# Recognizing an exposed strand on a DinB family protein

An exposed strand poses a mixed chemical problem: its nonpolar side chains invite burial, while its backbone groups need hydrogen-bond partners once water is displaced. The target here, a DinB family protein from Flavobacteriaceae, presents such a surface, bordered by loops and charged residues. The binder, an 80-residue minibinder, meets it with its second and third helices.

Target sequence: MKVTSLSPSEYPEFYKTYIDKVPTDLDLLEALEKGRTTVLDAFKSIPEAKLSWRYASGKWTIKEVFQHIIDTERVFSYRCFRISRRDKTNLPGFEQDDFVATSNANEKSLDDLIEAYEAVRRNTMVLLKEMSETEFKHLGLVSGNPMSARAAAFVIVGHEIHHLQVLQQKYL

Starting binder sequence: SKAEEKRLEGFSSAQFEREIRNIIKSIQRIKRLIARLSAMGDEDAKELVESAKELLAAQQKKLALHRRMYGKNKARRAAQ

Here is the predicted structure of the unmutated complex.
């Protein structure tokens, strides 16, 4: 399925900025595989000395940006999973700054971050390949807002594209 | 469910009021979603509407439970 199949009613307005970044010519699984290659190429090209650099006081390091990409995929893959299974529980939000602050990202090697990213992406891919068209269209609640399982999956795609853009614009 | 009732037994009046308000907001959002999708009429929209109706029913049951448990809490405090 392509992101153009998504109705704007399937996700809260505040995820629109991520949904709008999803390539319209790629299926969901194709977009995730292209995203994996693009993210890995981008972070592998950064010199070791720069990985702990912040472009301004109070901003994340490059490692912390990568950690945030990983954390966000864990959260949205989990949301996609629960919603696809008809779980009607109101799923909580998450405080991304608190997650980054507690991650110890700056003490991790690039290889550790890459290993985590690839493991999380493989888990996402296995989940999505097992889902039916009907399961993708199931609706649940995220912070009191209705969201489809497929919308949660597409946020993973758009969110990492967003942070690659921030990386290119502010860090590189 | 009995697990949800047990969780709610420990709620303060402020927690009940906040959760009830939030459930009502969620119900309103789901109703608007159903209205928008129903106007589209394609097969995808029909499946989304059916899922949204299930979500609505679940939230209406949750609201009813929360209101009942809040009433029990008020009755217990008045008797003390």
């Amino acid at each position: 399925m392509k992101v153009t199949s998504l109705s704007p009613s399937e996700y809260p307005e505040f995820y629109k900025t991520y949904i709008d970044k999803v390539p319209t010519d790629l299926d969901l699984l194709e977009a995730l595989e292209k995203g994996r290659t693009t993210v890995l190429d981008a972070f592998k090209s950064i010199p070791e000395a720069k990985l702990s650099w912040r472009y301004a006081s109070g901003k994340w390091t490059i490692k912390e940006v990568f950690q945030h990409i990983i954390d966000t995929e864990r959260v949205f893959s989990y949301r996609c999973f629960r919603i696809s299974r008809r779980d009607k529980t109101n799923l909580p939000g998450f405080e991304q700054d608190d997650f980054v602050a507690t991650s110890n990202a700056n003490e991790k090697s690039l290889d550790d971050l890459i290993e985590a990213y690839e493991a999380v992406r493989r888990n996402t891919m296995v989940l999505l390949k097992e889902m039916s068209e009907t399961e993708f269209k199931h609706l649940g609640l995220v912070s009191g807002n209705p969201m489809s399982a497929r919308a949660a999956a597409f946020v993973i795609v758009g969110h990492e594209i967003h942070h690659l853009q921030v990386l290119q614009q502010k860090y590189l | 469910s009995k697990a949800e009732e047990k969780r709610l037994e420990g709620f303060s009046s402020a927690q009940f009021e906040r959760e009830i308000r939030n459930i009502i907001k969620s119900i309103q959002r789901i109703k608007r979603l159903i209205a928008r999708l129903s106007a589209m009429g394609d097969e995808d929209a029909k499946e989304l509407v059916e899922s949204a109706k299930e979500l609505l029913a679940a939230q209406q049951k949750k609201l009813a439970l929360h209101r009942r448990m809040y009433g029990k809490n008020k009755a217990r405090r008045a008797a003390q």

All structures and effects on binding described here are computed predictions, not laboratory measurements. Each variant carries one substitution in the binder and is compared with the parent, the best design up to that point.

## Leucine 33 to glutamine

Leu33, on the binder's second helix, rests against the target's Ser9, Leu139 and Pro146. With glutamine in its place, the predicted effect is strongly negative. No reliable pose emerges, plausibly because a polar amide is a poor match for the leucine and proline surface.

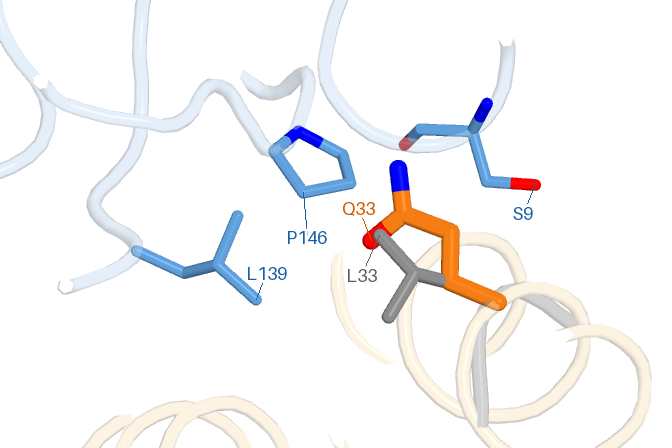
Leucine 33 to glutamine, laid onto the parent's pose, with the old side chain gray, the new one orange and target Ser9, Leu139 and Pro146 blue. The close-ups each come from a single predicted structure, whose polar contacts are dashed; the description keeps to bonds found in a majority of the models.

## Leucine 55 to phenylalanine

On the third helix, binder Leu55 nestles among target Lys88, Leu139, Gly140 and Leu141. The phenylalanine variant is a far poorer predicted binder. It cannot be placed with confidence, which suggests that the rigid ring does not fit leucine's space.

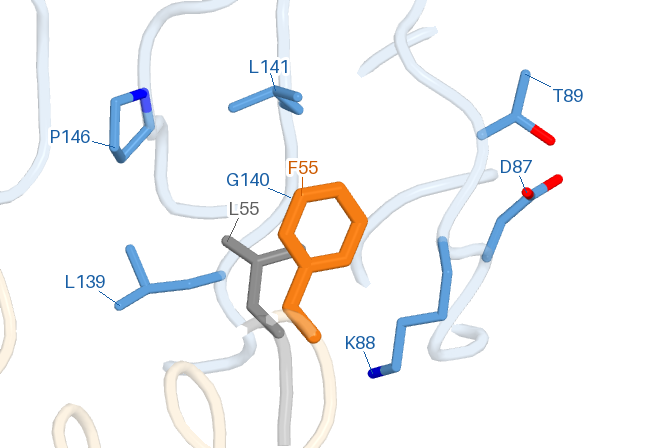
Leucine 55 to phenylalanine, near target Lys88, Leu139, Gly140 and Leu141.

## Serine 51 to glycine

Binder Ser51, on the third helix, touches target Leu139 and hydrogen-bonds to its backbone. Glycine here is predicted to destabilize the complex severely. The binding mode becomes uncertain; loss of the hydroxyl and a more flexible helix may both contribute.

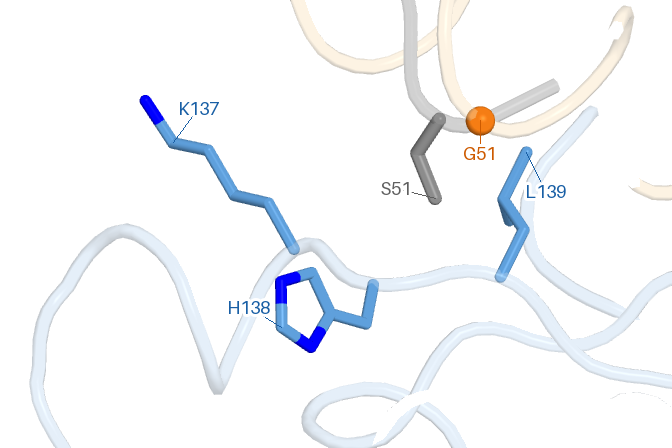
Serine 51 to glycine, beside target Lys137, His138 and Leu139.

## Methionine 40 to glutamate

Met40, on the binder's second helix, only grazes Ser7 in a target loop. With glutamate, the modelled interaction gets much stronger. Glu40 hydrogen-bonds to Ser7, although binder Arg36 loses its hydrogen bond to target Ser9. A carboxylate probably suits this polar margin better than a thioether does. This variant becomes the parent.

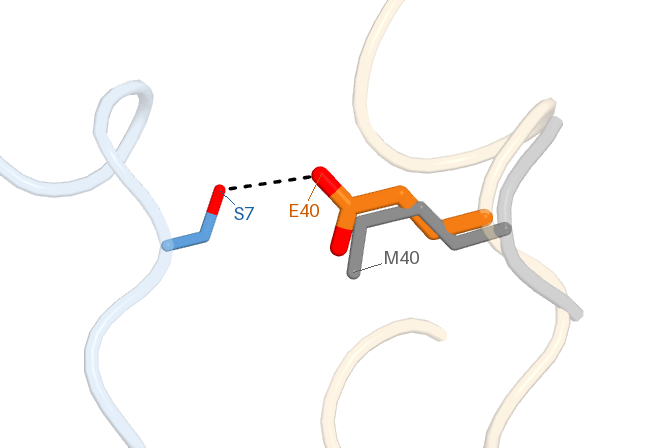
Methionine 40 to glutamate, with target Ser7.

## Glutamate 47 to tyrosine

Binder Glu47, on the third helix, lies against target Lys137 and forms a salt bridge with it. The predicted effect of tyrosine is about neutral, and the parent stays. The new side chain contacts target Thr134 and Lys137, so packing may compensate for the lost charge pair.

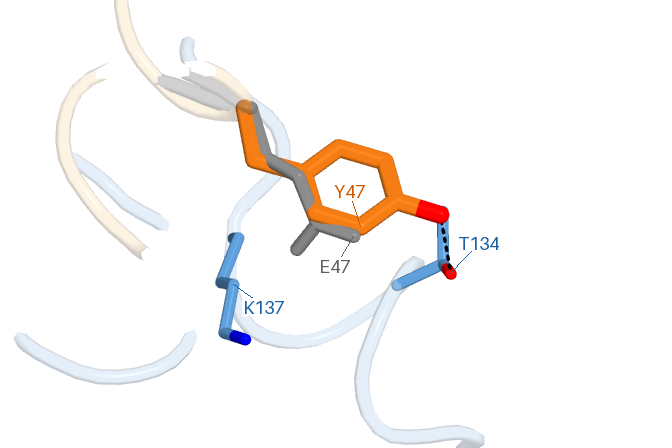
Glutamate 47 to tyrosine, beside target Thr134 and Lys137.

## Leucine 55 to tyrosine

Tyrosine replaces the binder leucine seated between target Lys88 and the strand from Leu139 to Leu141. The modelled interaction gets much weaker. As with phenylalanine, no dependable pose is found, pointing to aromatic bulk as the shared difficulty.

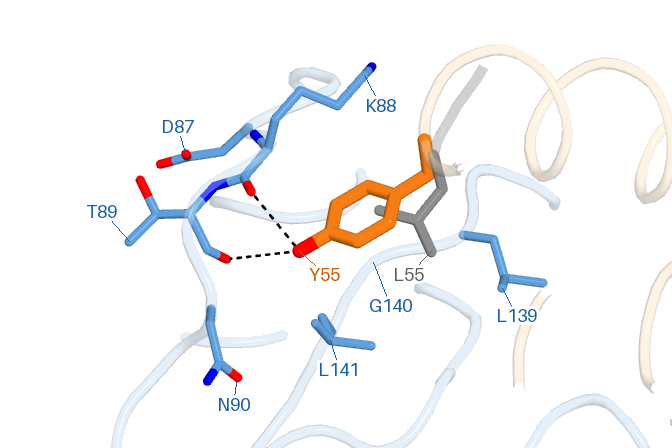
Leucine 55 to tyrosine, near target Lys88, Leu139, Gly140 and Leu141.

## Glutamate 54 to glutamine

In the parent, Glu54 of the third helix makes a salt bridge with target Arg86. Glutamine leaves the modelled interaction essentially unchanged and is not kept. Gln54 just brushes target Lys88, and binder Ser26 loses its hydrogen bond to the backbone of target Gly144. The salt bridge seems to add little, perhaps because water competes for both charges.

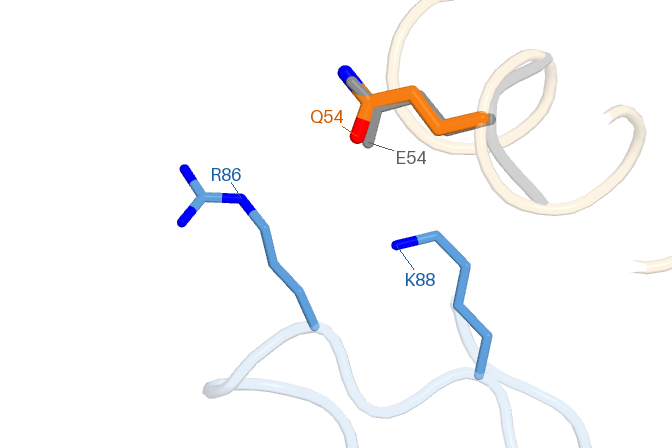
Glutamate 54 to glutamine, with target Arg86 and Lys88.

## Serine 51 to threonine

Threonine adds a methyl group to the binder serine that bonds to the backbone of target Leu139. The result is a poorer predicted binder. Thr51 keeps that bond and also touches target His138, while binder Arg36 regains its bond to target Ser9. These contacts do not explain the decline; a β-branched side chain may crowd the strand or strain the helix.

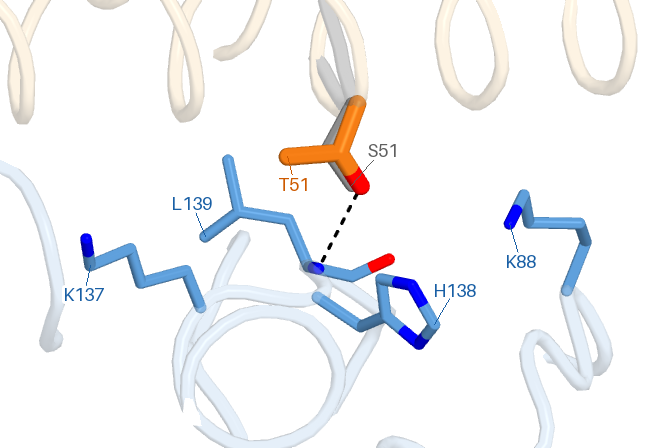
Serine 51 to threonine, beside target His138 and Leu139.

## Leucine 33 to aspartate

Aspartate puts a charge where binder Leu33 meets target Ser9, Leu139 and Pro146. The substitution is predicted to destabilize the complex greatly. Asp33 retains contact only with Ser9, probably because a carboxylate is costly to strip of water beside nonpolar groups.

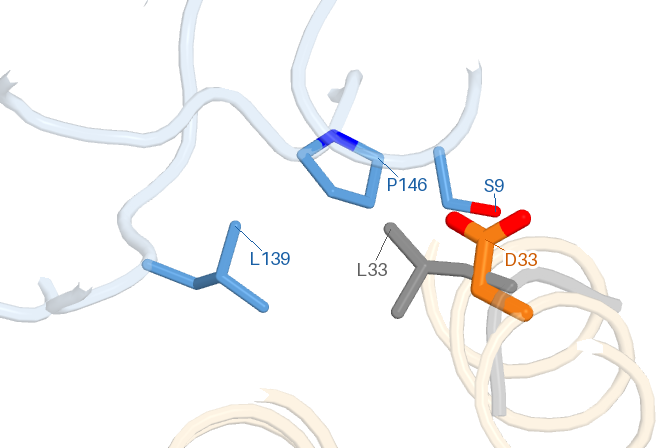
Leucine 33 to aspartate, near target Ser9, Leu139 and Pro146.

## Aspartate 44 to serine

Asp44, on the binder's third helix, forms salt bridges with target Lys137 and Arg150. The serine variant is a comparable predicted binder, so the parent stands. Ser44 scarcely reaches Lys137; binder Glu47 gains a hydrogen bond to target Thr134, and binder Leu48 loses contact with target Leu139. The bridges appear dispensable, or else the rearrangement offsets their loss.

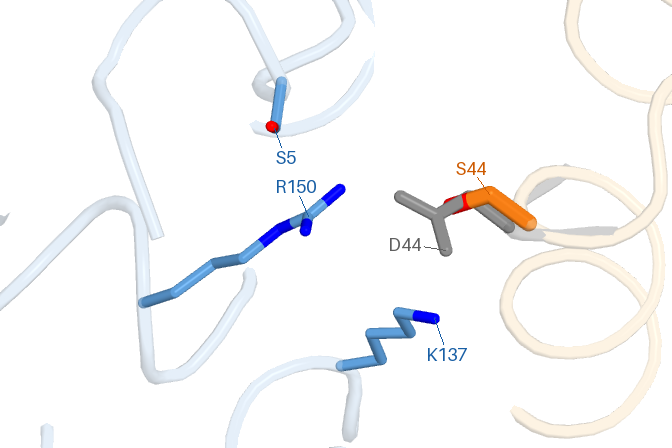
Aspartate 44 to serine, with target Ser5, Lys137 and Arg150.

## Isoleucine 30 to glutamine

Binder Ile30, on the second helix, leans on target Pro146. Glutamine has a large negative predicted effect. The variant finds no well-defined placement, suggesting that this position needs a well-fitting nonpolar side chain.

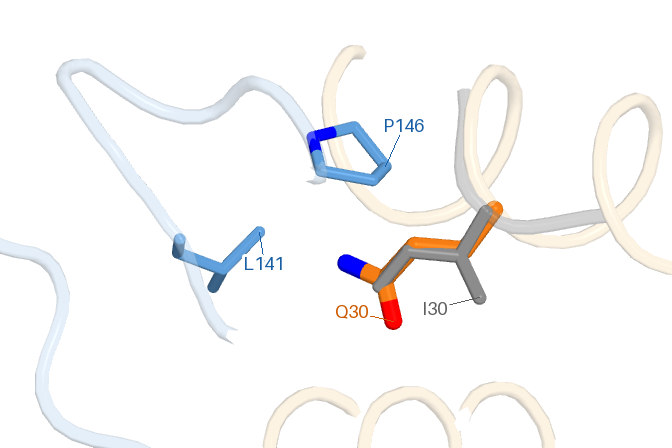
Isoleucine 30 to glutamine, near target Leu141 and Pro146.

## Lysine 62 to glycine

Lys62, farther along the binder's third helix, has only marginal contact with target Asn90. Glycine is predicted neither to stabilize nor to destabilize the complex appreciably, and is not carried forward. Gly62 has no persistent target contact, and there was probably little to lose.

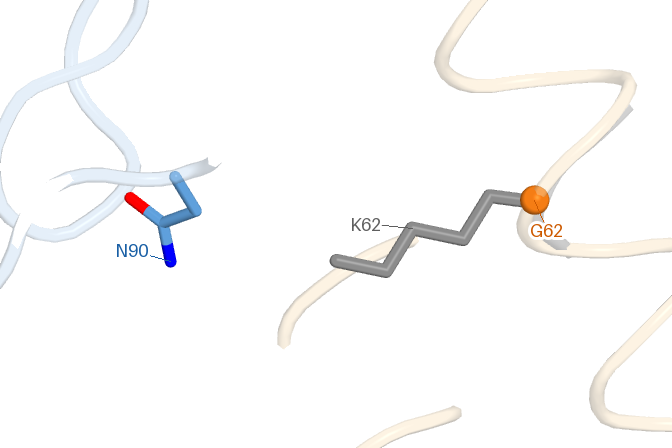
Lysine 62 to glycine, with target Asn90.

## Alanine 52 to valine

Binder Ala52, on the third helix, lightly touches target Leu139. Valine makes the modelled interaction much weaker. Val52 sits against Leu139 and binder Arg36 recovers its bond to target Ser9, so the contacts offer no explanation. The added bulk may disturb how the helices sit.

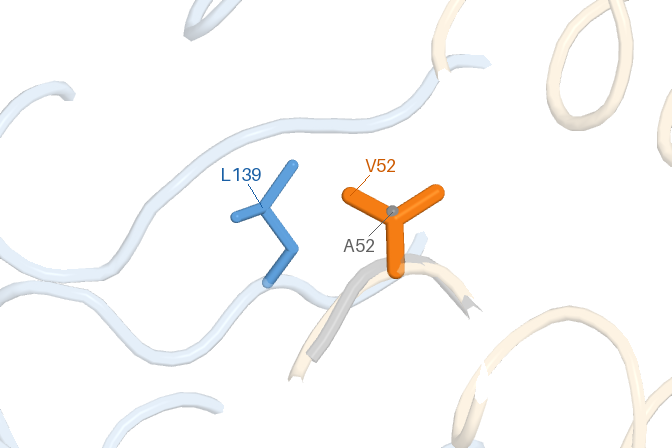
Alanine 52 to valine, beside target Leu139.

## Leucine 55 to glutamine

Glutamine is similar in size to binder Leu55, which contacts target Lys88, Leu139, Gly140 and Leu141. Its predicted effect is sharply negative. Gln55 keeps only Lys88 and Leu141. Binder Ser51 also loses its packing against Leu139, while binder Glu47 gains a hydrogen bond to target Thr134. Taken with the aromatic variants, this implies a need for both leucine's shape and its nonpolar character.

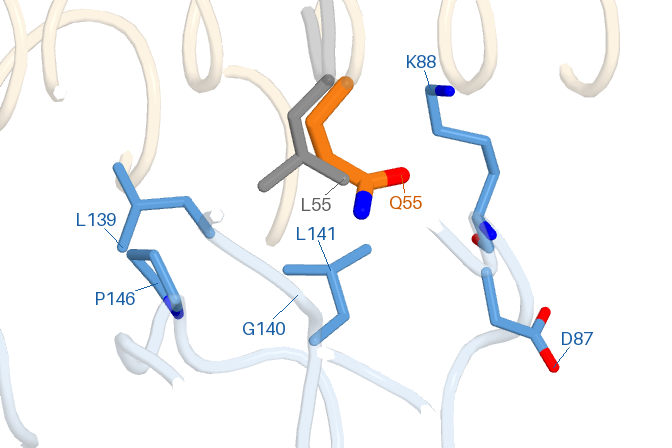
Leucine 55 to glutamine, near target Lys88, Leu139, Gly140 and Leu141.

## Serine 51 to methionine

Methionine puts a long nonpolar chain in place of the binder serine bonded to target Leu139. This variant is a much poorer predicted binder. Met51 lacks the hydrogen bond and lies against target Lys137 and His138 instead. Binder Arg29 gains packing with target Gly144, but binder Ser26, Leu48 and Glu54 lose their respective links to target Gly144, Leu139 and Arg86. The larger residue probably shifts the whole interface.

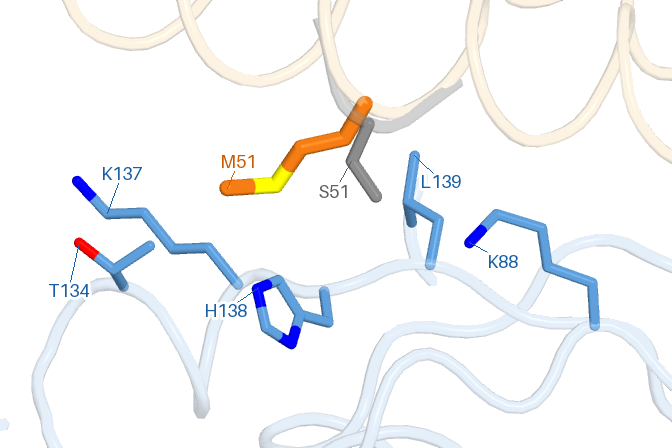
Serine 51 to methionine, beside target Lys137, His138 and Leu139.

## Leucine 33 to valine

Valine shortens the binder side chain that touches target Ser9, Leu139 and Pro146. The substitution is predicted to stabilize the complex, and this variant becomes the parent. Val33 contacts only Pro146, and binder Ser51 loses its packing against Leu139, so the contacts alone do not account for the gain. A smaller residue that remains nonpolar, unlike glutamine or aspartate, may let the helix settle more comfortably.

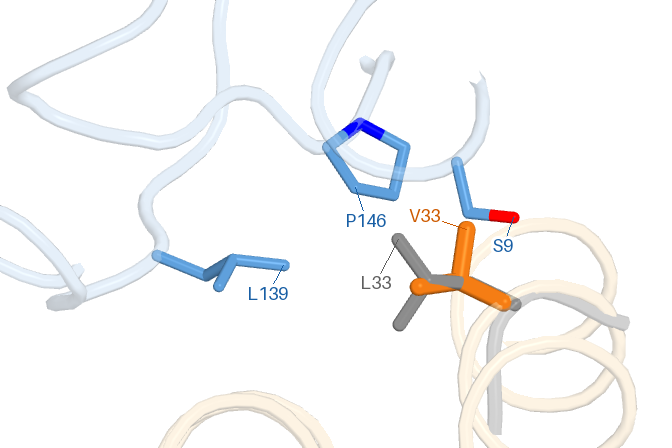
Leucine 33 to valine, near target Ser9, Leu139 and Pro146.

## Isoleucine 30 to phenylalanine

In this parent, Ile30 contacts target Leu141 and Pro146. With phenylalanine, the modelled interaction gets far weaker. Phe30 keeps those partners, and binder Arg29 gains packing with target Gly144. However, binder Ser26 parts from Leu141 and Gly144, and binder Glu54 loses its salt bridge to target Lys88. The ring may wedge neighbouring residues away from the target.

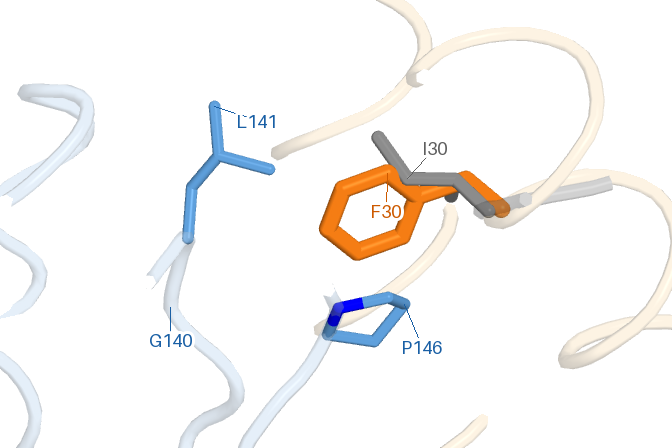
Isoleucine 30 to phenylalanine, near target Gly140, Leu141 and Pro146.

## What the site asks of a binder

The best design combines methionine 40 to glutamate with leucine 33 to valine. It is a far better predicted binder than the starting design, and its interface is modelled with confidence.

Final binder sequence: SKAEEKRLEGFSSAQFEREIRNIIKSIQRIKRVIARLSAEGDEDAKELVESAKELLAAQQKKLALHRRMYGKNKARRAAQ

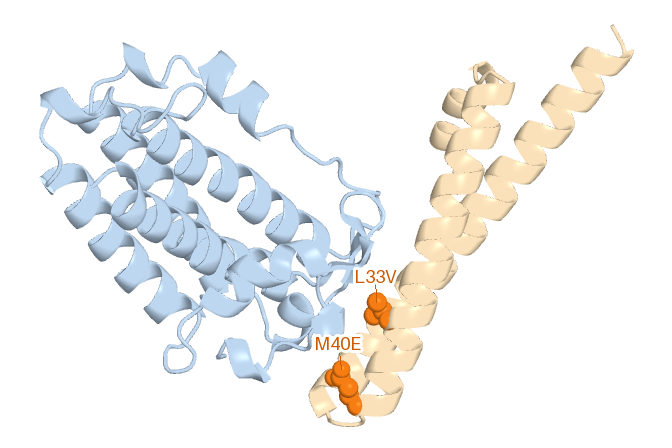
The final complex, with the target pale blue, the binder pale orange and the substituted side chains Val33 and Glu40 as orange spheres.

The predictions favor a closely fitted aliphatic core over target Leu139, Leu141 and Pro146. In the binder, that means leucine at 55, isoleucine at 30 and a compact nonpolar residue at 33, with valine preferred to leucine. Binder Leu48 also covers Leu139, though no variant tests it.

Next to the strand, the predictions favor small binder residues: serine at 51, bonded to the backbone of target Leu139, and alanine at 52. Binder Ser26 and Arg29, both untested, add hydrogen bonds to the backbone of target Gly144. At the rim, glutamate is favored at binder position 40, facing target Ser7, whereas binder positions 44, 47, 54 and 62 each tolerate the substitution tried.

The changes to avoid in the binder, on these predictions, are polar groups at 30, 33 or 55, aromatic rings at 30 or 55, glycine at 51, and extra bulk at 51 or 52.